Changing a minibinder against a thioesterase domain-containing protein

The target is a thioesterase domain-containing protein, with the sequence: MTPLEKINSLKMPFAELKGVGFTEASADRVVAQMLVRADLCTLHHTIHGGAVMALADSVGAAATVINLPEDAKGTTTVESKTNFIGGAREGTVVTAIATPVHRGRRTQVWQTRIETEDGKLVAIVTQTQLVL

The starting binder is: GMSSKEALKLIKKLLKELKKAAKKKDVKALLKIAETIIKEFGGLPALKGMPQILDKNKKKIKKKGATNASIKALTNMVREVLRMLKKIYKNAQ

Backbone model:
Amino acid sequence: MTPLEKINSLKMPFAELKGVGFTEASADRVVAQMLVRADLCTLHHTIHGGAVMALADSVGAAATVINLPEDAKGTTTVESKTNFIGGAREGTVVTAIATPVHRGRRTQVWQTRIETEDGKLVAIVTQTQLVL
Amino acid sequence: GMSSKEALKLIKKLLKELKKAAKKKDVKALLKIAETIIKEFGGLPALKGMPQILDKNKKKIKKKGATNASIKALTNMVREVLRMLKKIYKNAQ
Repeated sequence: MTPLEKINSLKMPFAELKGVGFTEASADRVVAQMLVRADLCTLHHTIHGGAVMALADSVGAAATVINLPEDAKGTTTVESKTNFIGGAREGTVVTAIATPVHRGRRTQVWQTRIETEDGKLVAIVTQTQLVL
Repeated sequence: GMSSKEALKLIKKLLKELKKAAKKKDVKALLKIAETIIKEFGGLPALKGMPQILDKNKKKIKKKGATNASIKALTNMVREVLRMLKKIYKNAQ
């Protein structure tokens, strides 16, 4: 089973609710995309900060799952920090790219960049996952 | 359902049709491409909300006519969705 097949087999309910599509997966890189629909937007038809944070959470969690030690029972988020840099308009596709900062037996730290289609930075998210 | 190879073939065809429709500012063709995407790929979680965005664009065009801005917005959305679909099916092999 490839890493991408493993992520897709999780059938993460909140990722599906948001419309998150995983496009790449390896031990050191997980990529997903999400269409910015109206119910993910602020009053100004740009992606809501909560939707940005939720996208990063799904991608960072997926990255952690494919990097869990064999004897681990799962993972949970214990810290997430978002720097909001720019916006993304309704009807565009954003890309979330998670890369590792730390992959230990007890914790993993992932940084996720969220970008527009033309490469403009929307947010940087650093999240710490506890290995259970 | 469609295989990844069949999906990629259709996506590439739709990207070619999109390029032509955009150059001609052919709103009817742009809308038909979007409708085909929804019909063939709408079961994917990644396409959630696309029908609602398309309906919003149709309503705006019906009320105010097809402006350069509305044609550009529709073209860009369809292009970005097709590029996303291409990545999904390219890496599913």

All structures and binding effects here are computed rather than measured, and they may be mistaken.

The first mutant is E80->A. In helix 4 of the binder, E80 lies against target T92, V93 and E117 and hydrogen bonds to the V93 backbone. Under this change, the predicted affinity moves upward. Alanine still touches target V93 and E117 but gives up T92 and the hydrogen bond. Removing a negative charge from beside the acidic E117 probably outweighs those losses. This mutant becomes the current lead.

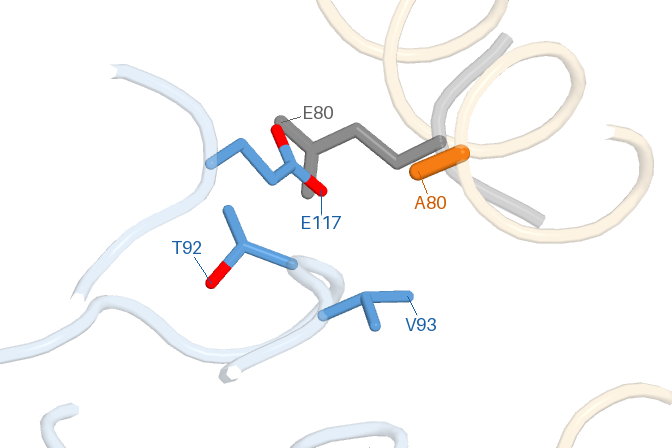
E80->A beside target T92, V93 and E117, with the old side chain gray, the new one orange and target residues blue. Dashes in these pictures mark polar contacts in a single prediction; the text follows the consensus of the predictions, so the two can differ.

Next is G1->S/A34->G/I53->V. Binder G1 and A34 make no lasting contact with the target, while I53, in helix 3, rests against target L35 and G91. With the current lead as the baseline, the combination raises predicted affinity. V53 meets target L35 and R37, and the other changed residues stay off the interface. The smaller valine may fit better, but no single change can be credited. All three are carried forward.

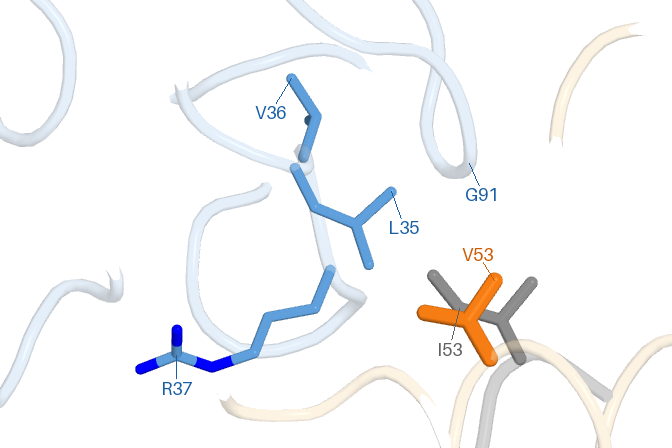
I53->V with target L35, V36, R37 and G91.

V53->S replaces the valine that now touches target L35 and R37. The model says this weakens the interface. Serine only grazes those residues, and binder M50 loses target L35, although binder M77 and V81 gain contacts. Serine probably offers too little nonpolar surface for this site, and valine stays.

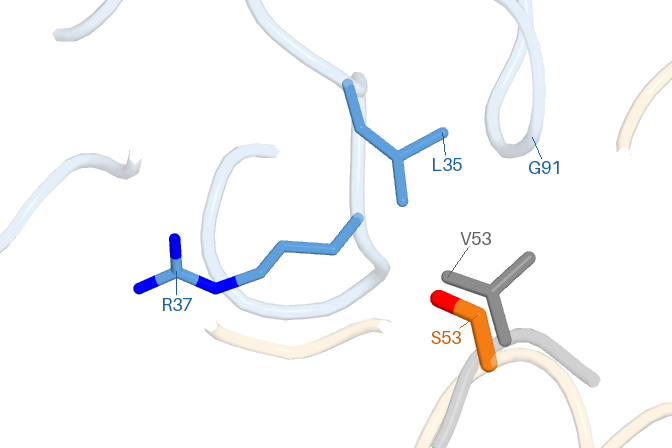
V53->S with target L35, R37 and G91.

P45->S/V81->I/M84->Q alters a loop proline touching target E16 and two helix 4 residues: V81, which brushes target V93, and M84, which rests on target Q33. Under these changes, predicted affinity goes down sharply. S45 and I81 keep the old contacts, and Q84 adds target T23. Binder K87 gains a salt bridge to target E24, but binder K48 nears the like charge of target R37 and binder M50 leaves target L35. The cause cannot be assigned to one change, and none is kept.

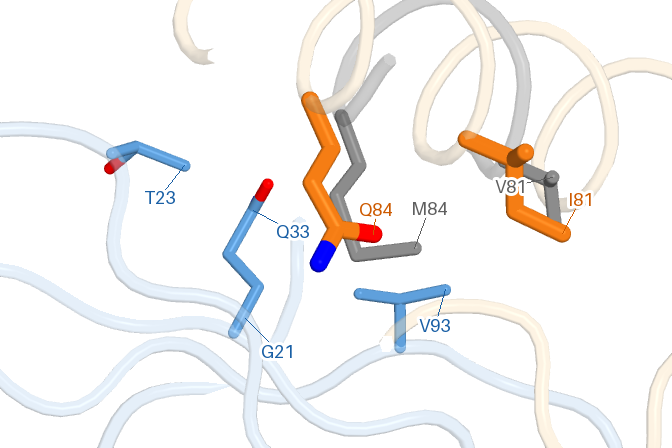
M84->Q and V81->I with target G21, T23, Q33 and V93.

P45->L changes only the proline against target E16. Evaluated for its effect on binding, it is predicted to be strongly unfavorable. Leucine touches E16 too, so the contacts do not explain the drop. Proline restricts the backbone and may hold this loop in a useful shape.

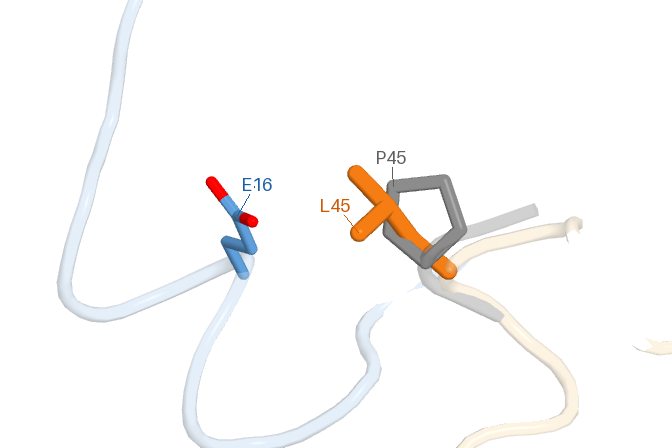
P45->L with target E16.

K87->T shortens a helix 4 side chain that lies against target T23. The prediction is that this likely disfavors complex formation. Threonine preserves the contact, leaving the reason uncertain. The lysine's length, or its positive charge near target E24, may matter.

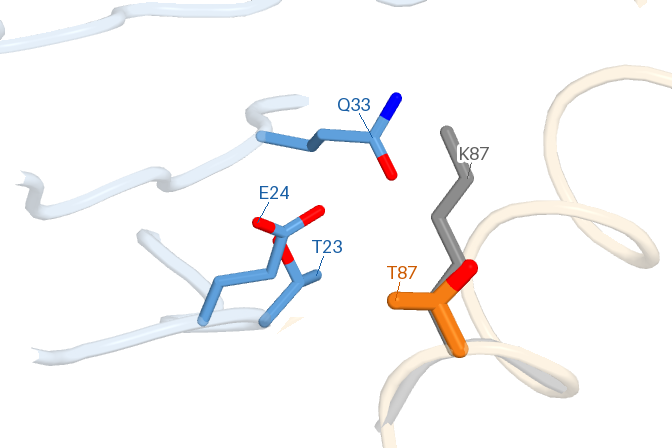
K87->T with target T23, E24 and Q33.

A46->K changes a loop alanine that skims target G19, V20 and G21. Under this change, the binder's computed affinity moves far downward. Lysine settles against target G21, while binder K48 comes close to target R37. Added bulk near the target backbone and repulsion between positive charges are both plausible causes.

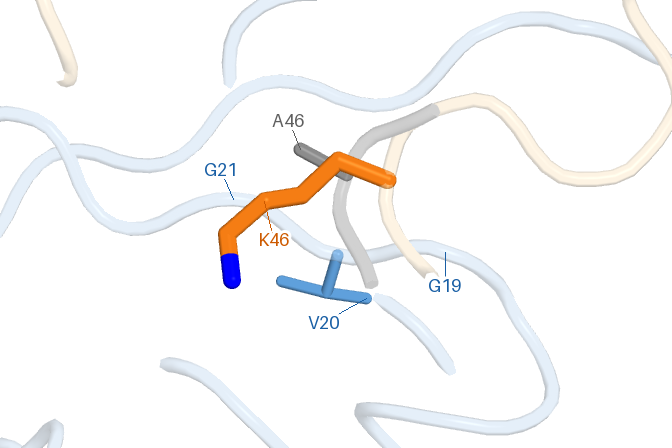
A46->K with target G19, V20 and G21.

N76->H alters a helix 4 residue in faint contact with target E117. Relative to the current lead, it lowers predicted affinity. Yet histidine lies against E117 and hydrogen bonds to it, and binder M77 gains target G91. These contacts do not account for the result: a new hydrogen bond need not improve a design.

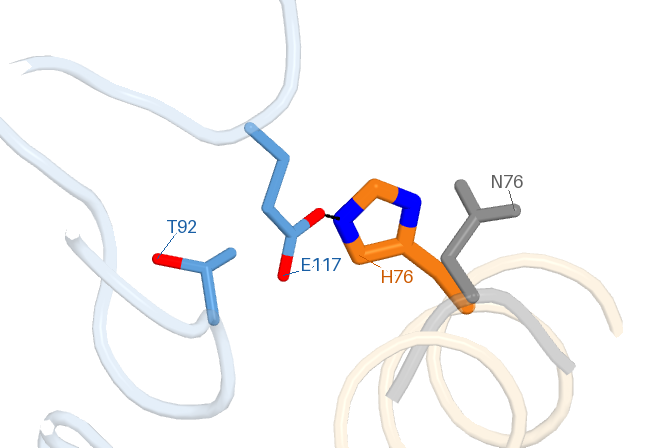
N76->H with target T92 and E117.

M84->H replaces the methionine resting on target Q33. The model says the interface weakens greatly. The binder adopts a different pose, in which histidine touches target V93 and hydrogen bonds to target E117. A rigid, polar ring may be unable to fill the place of a flexible, nonpolar chain.

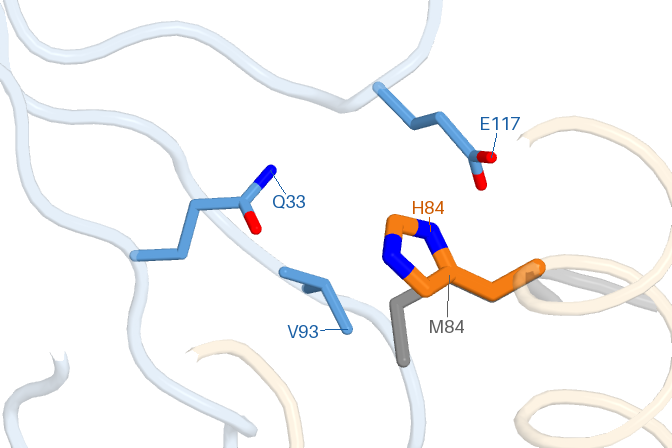
M84->H with target Q33, V93 and E117, the old binder overlaid on the new pose.

M84->K exchanges the same methionine, beside target Q33, for lysine. Under this change, expected affinity goes down steeply. The binder can no longer be placed reliably on the target, so no new contacts can be described. Lysine is also long and flexible, which suggests that the site depends on methionine's nonpolar character.

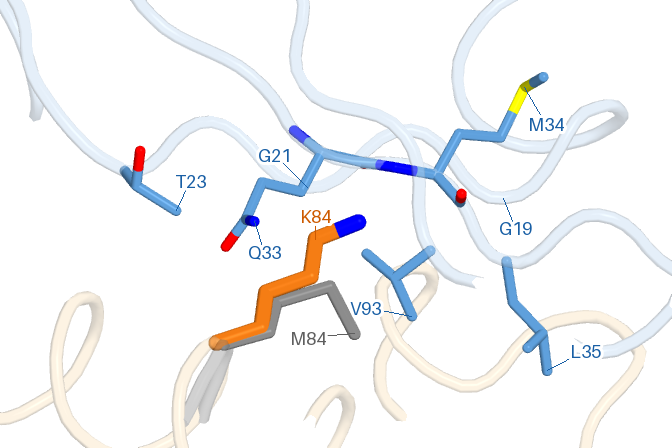
M84->K overlaid on the earlier design's pose, with target residues including T23, Q33, L35 and V93.

V53->D puts an acid in place of the valine touching target L35 and R37. When its effect on binding is computed, the call is strongly unfavorable. Aspartate keeps target R37 and hydrogen bonds to the backbone of target A38, but it loses L35 and sits near the negative charge of target E90. Repulsion and the loss of nonpolar contact probably cost more than the bond returns.

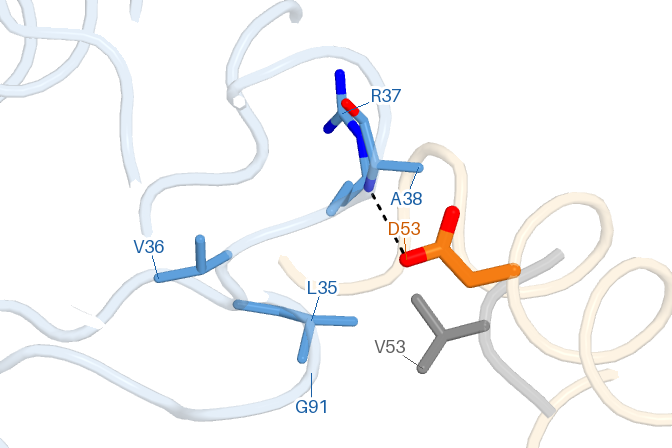
V53->D with target L35, V36, R37, A38 and G91.

K87->F gives an aromatic ring to the position against target T23. In the model, this likely disfavors complex formation, and by a wide margin. Phenylalanine still touches T23, so again the contacts offer no explanation. Both replacements for this lysine remove its charge and flexibility, either of which could be important.

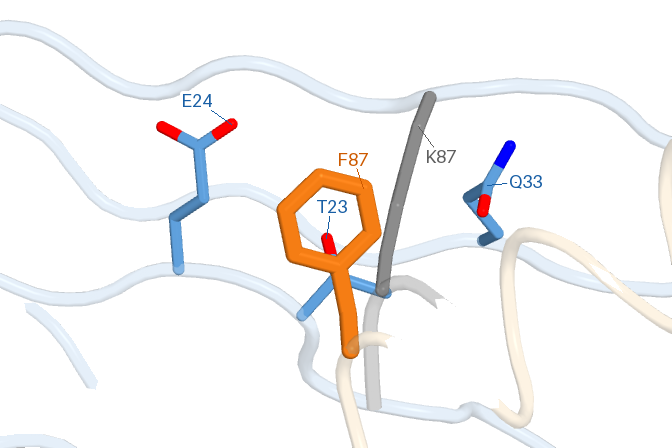
K87->F with target T23, E24 and Q33.

V53->F enlarges the side chain beside target L35 and R37. Under this change, modelled affinity moves steeply downward. Phenylalanine loses both contacts and merely grazes target G91, while binder M50 comes away from L35. Taken with serine and aspartate, this suggests a site that prefers a nonpolar group of modest size.

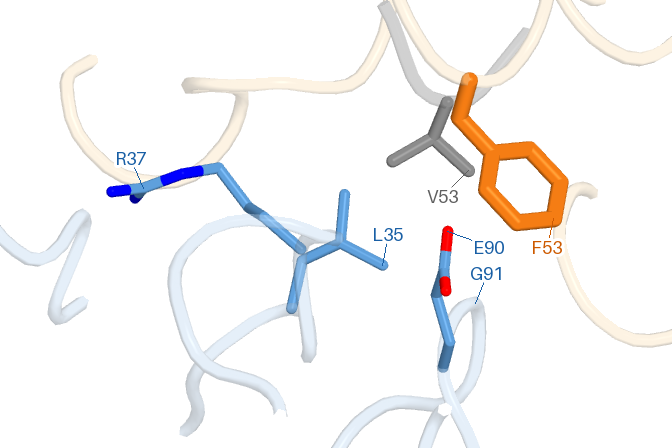
V53->F with target L35, R37, E90 and G91.

K48->N/V81->S/I88->S changes a loop lysine lying against target L17 and G19, along with two lightly engaged helix 4 residues: V81 near target V93, and I88 near target F22 and T23. Against the current lead, the set greatly lowers predicted affinity. No dependable bound arrangement emerges. Serines in place of nonpolar residues could loosen the binder's own fold, but their effect cannot be separated from the loss of the lysine.

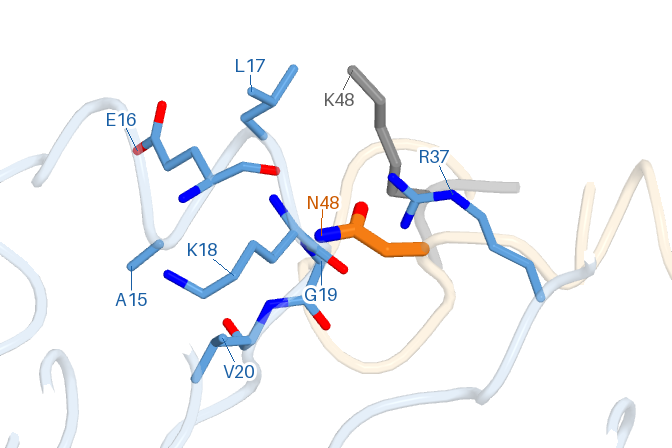
K48->N overlaid on the earlier design's pose, with target residues including E16, L17, G19 and R37.

N91->F replaces a helix 4 asparagine that hydrogen bonds to the backbone of target T23. Its effect on binding is evaluated, and the prediction is unfavorable. Phenylalanine reaches target L4 but cannot make the hydrogen bond, and the new nonpolar contact apparently does not repay the loss. The current lead is still the second mutant.

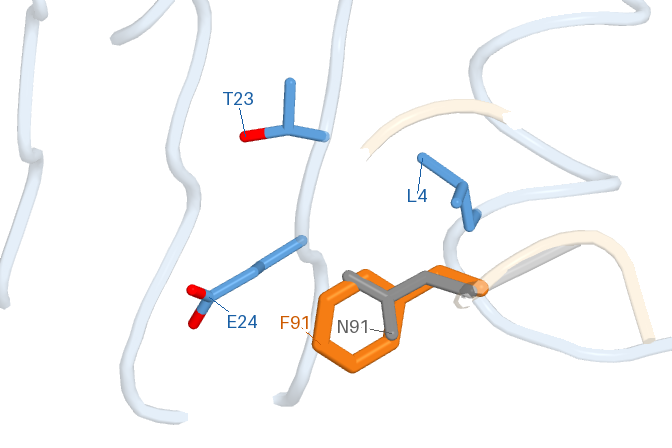
N91->F with target L4, T23 and E24.

A80->Q lengthens the alanine that touches target V93 and E117. The model says this strengthens the interface. Glutamine keeps those contacts and recovers both target T92 and the hydrogen bond to the V93 backbone. It seems to supply the reach of the original glutamate without its charge. Elsewhere, binder K48 gains a backbone hydrogen bond with target R37, binder M77 meets target G91, and binder V81 takes over from M50 and V53 against target L35. This mutant becomes the current lead.

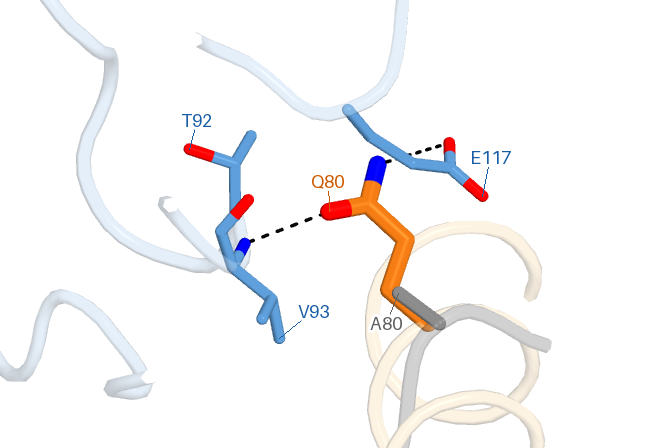
A80->Q with target T92, V93 and E117.

K72->R/Q80->A/A92->L changes the glutamine against target T92, V93 and E117, plus two helix 4 residues that have no persistent target contact. Under these changes, predicted affinity goes down. Binder R72 stays off the interface, and binder L92 only brushes target N8. A80 loses target T92 and the hydrogen bond, and the contacts just gained by binder K48, M77 and V81 disappear. Losing glutamine is the likely cause, given the preceding mutant, though the other changes may contribute. The set is not kept.

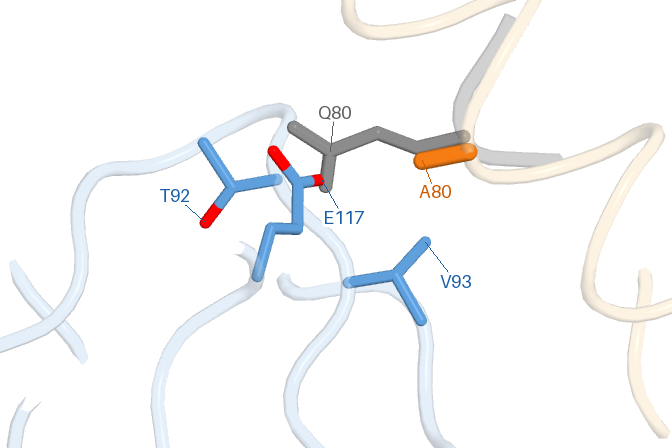
Q80->A with target T92, V93 and E117.

The best design overall therefore carries G1->S/A34->G/I53->V/E80->Q. It is predicted to bind far better than the starting binder, and its interface is modelled with confidence.

Its sequence is: SMSSKEALKLIKKLLKELKKAAKKKDVKALLKIGETIIKEFGGLPALKGMPQVLDKNKKKIKKKGATNASIKALTNMVRQVLRMLKKIYKNAQ

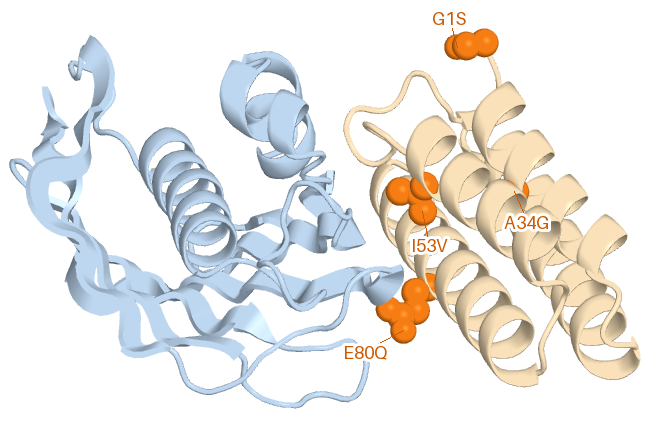
The whole final complex, with the target pale blue, the binder pale orange and side chains that differ from the start as orange spheres.

Against this target, the predictions favor a binder that lays helix 4 along the strands bearing target T23, Q33, L35 and G91 to V93. The clearest preference is at binder position 80, for a neutral side chain, glutamine here, that can hydrogen bond to the backbone of target V93 without repelling target E117. Along the same helix, they favor nonpolar methionine at 84 against target Q33 and V93, lysine at 87 against target T23, and asparagine at 91 to bond with the T23 backbone. Elsewhere on the binder, they favor a compact nonpolar residue at 53 near target L35 and R37, proline at 45 and a small alanine at 46. Salt bridges from binder K56 to target E90 and from binder R83 to target E117 also appear in the final model, though no mutant tests them.

The predictions disfavor acidic side chains near target E90 or E117, polar replacements at binder positions 53 and 84, lysine at 46, histidine at 76, and phenylalanine at 53, 87 or 91. Side chains that match the local space and charge appear to count for more than added contacts alone.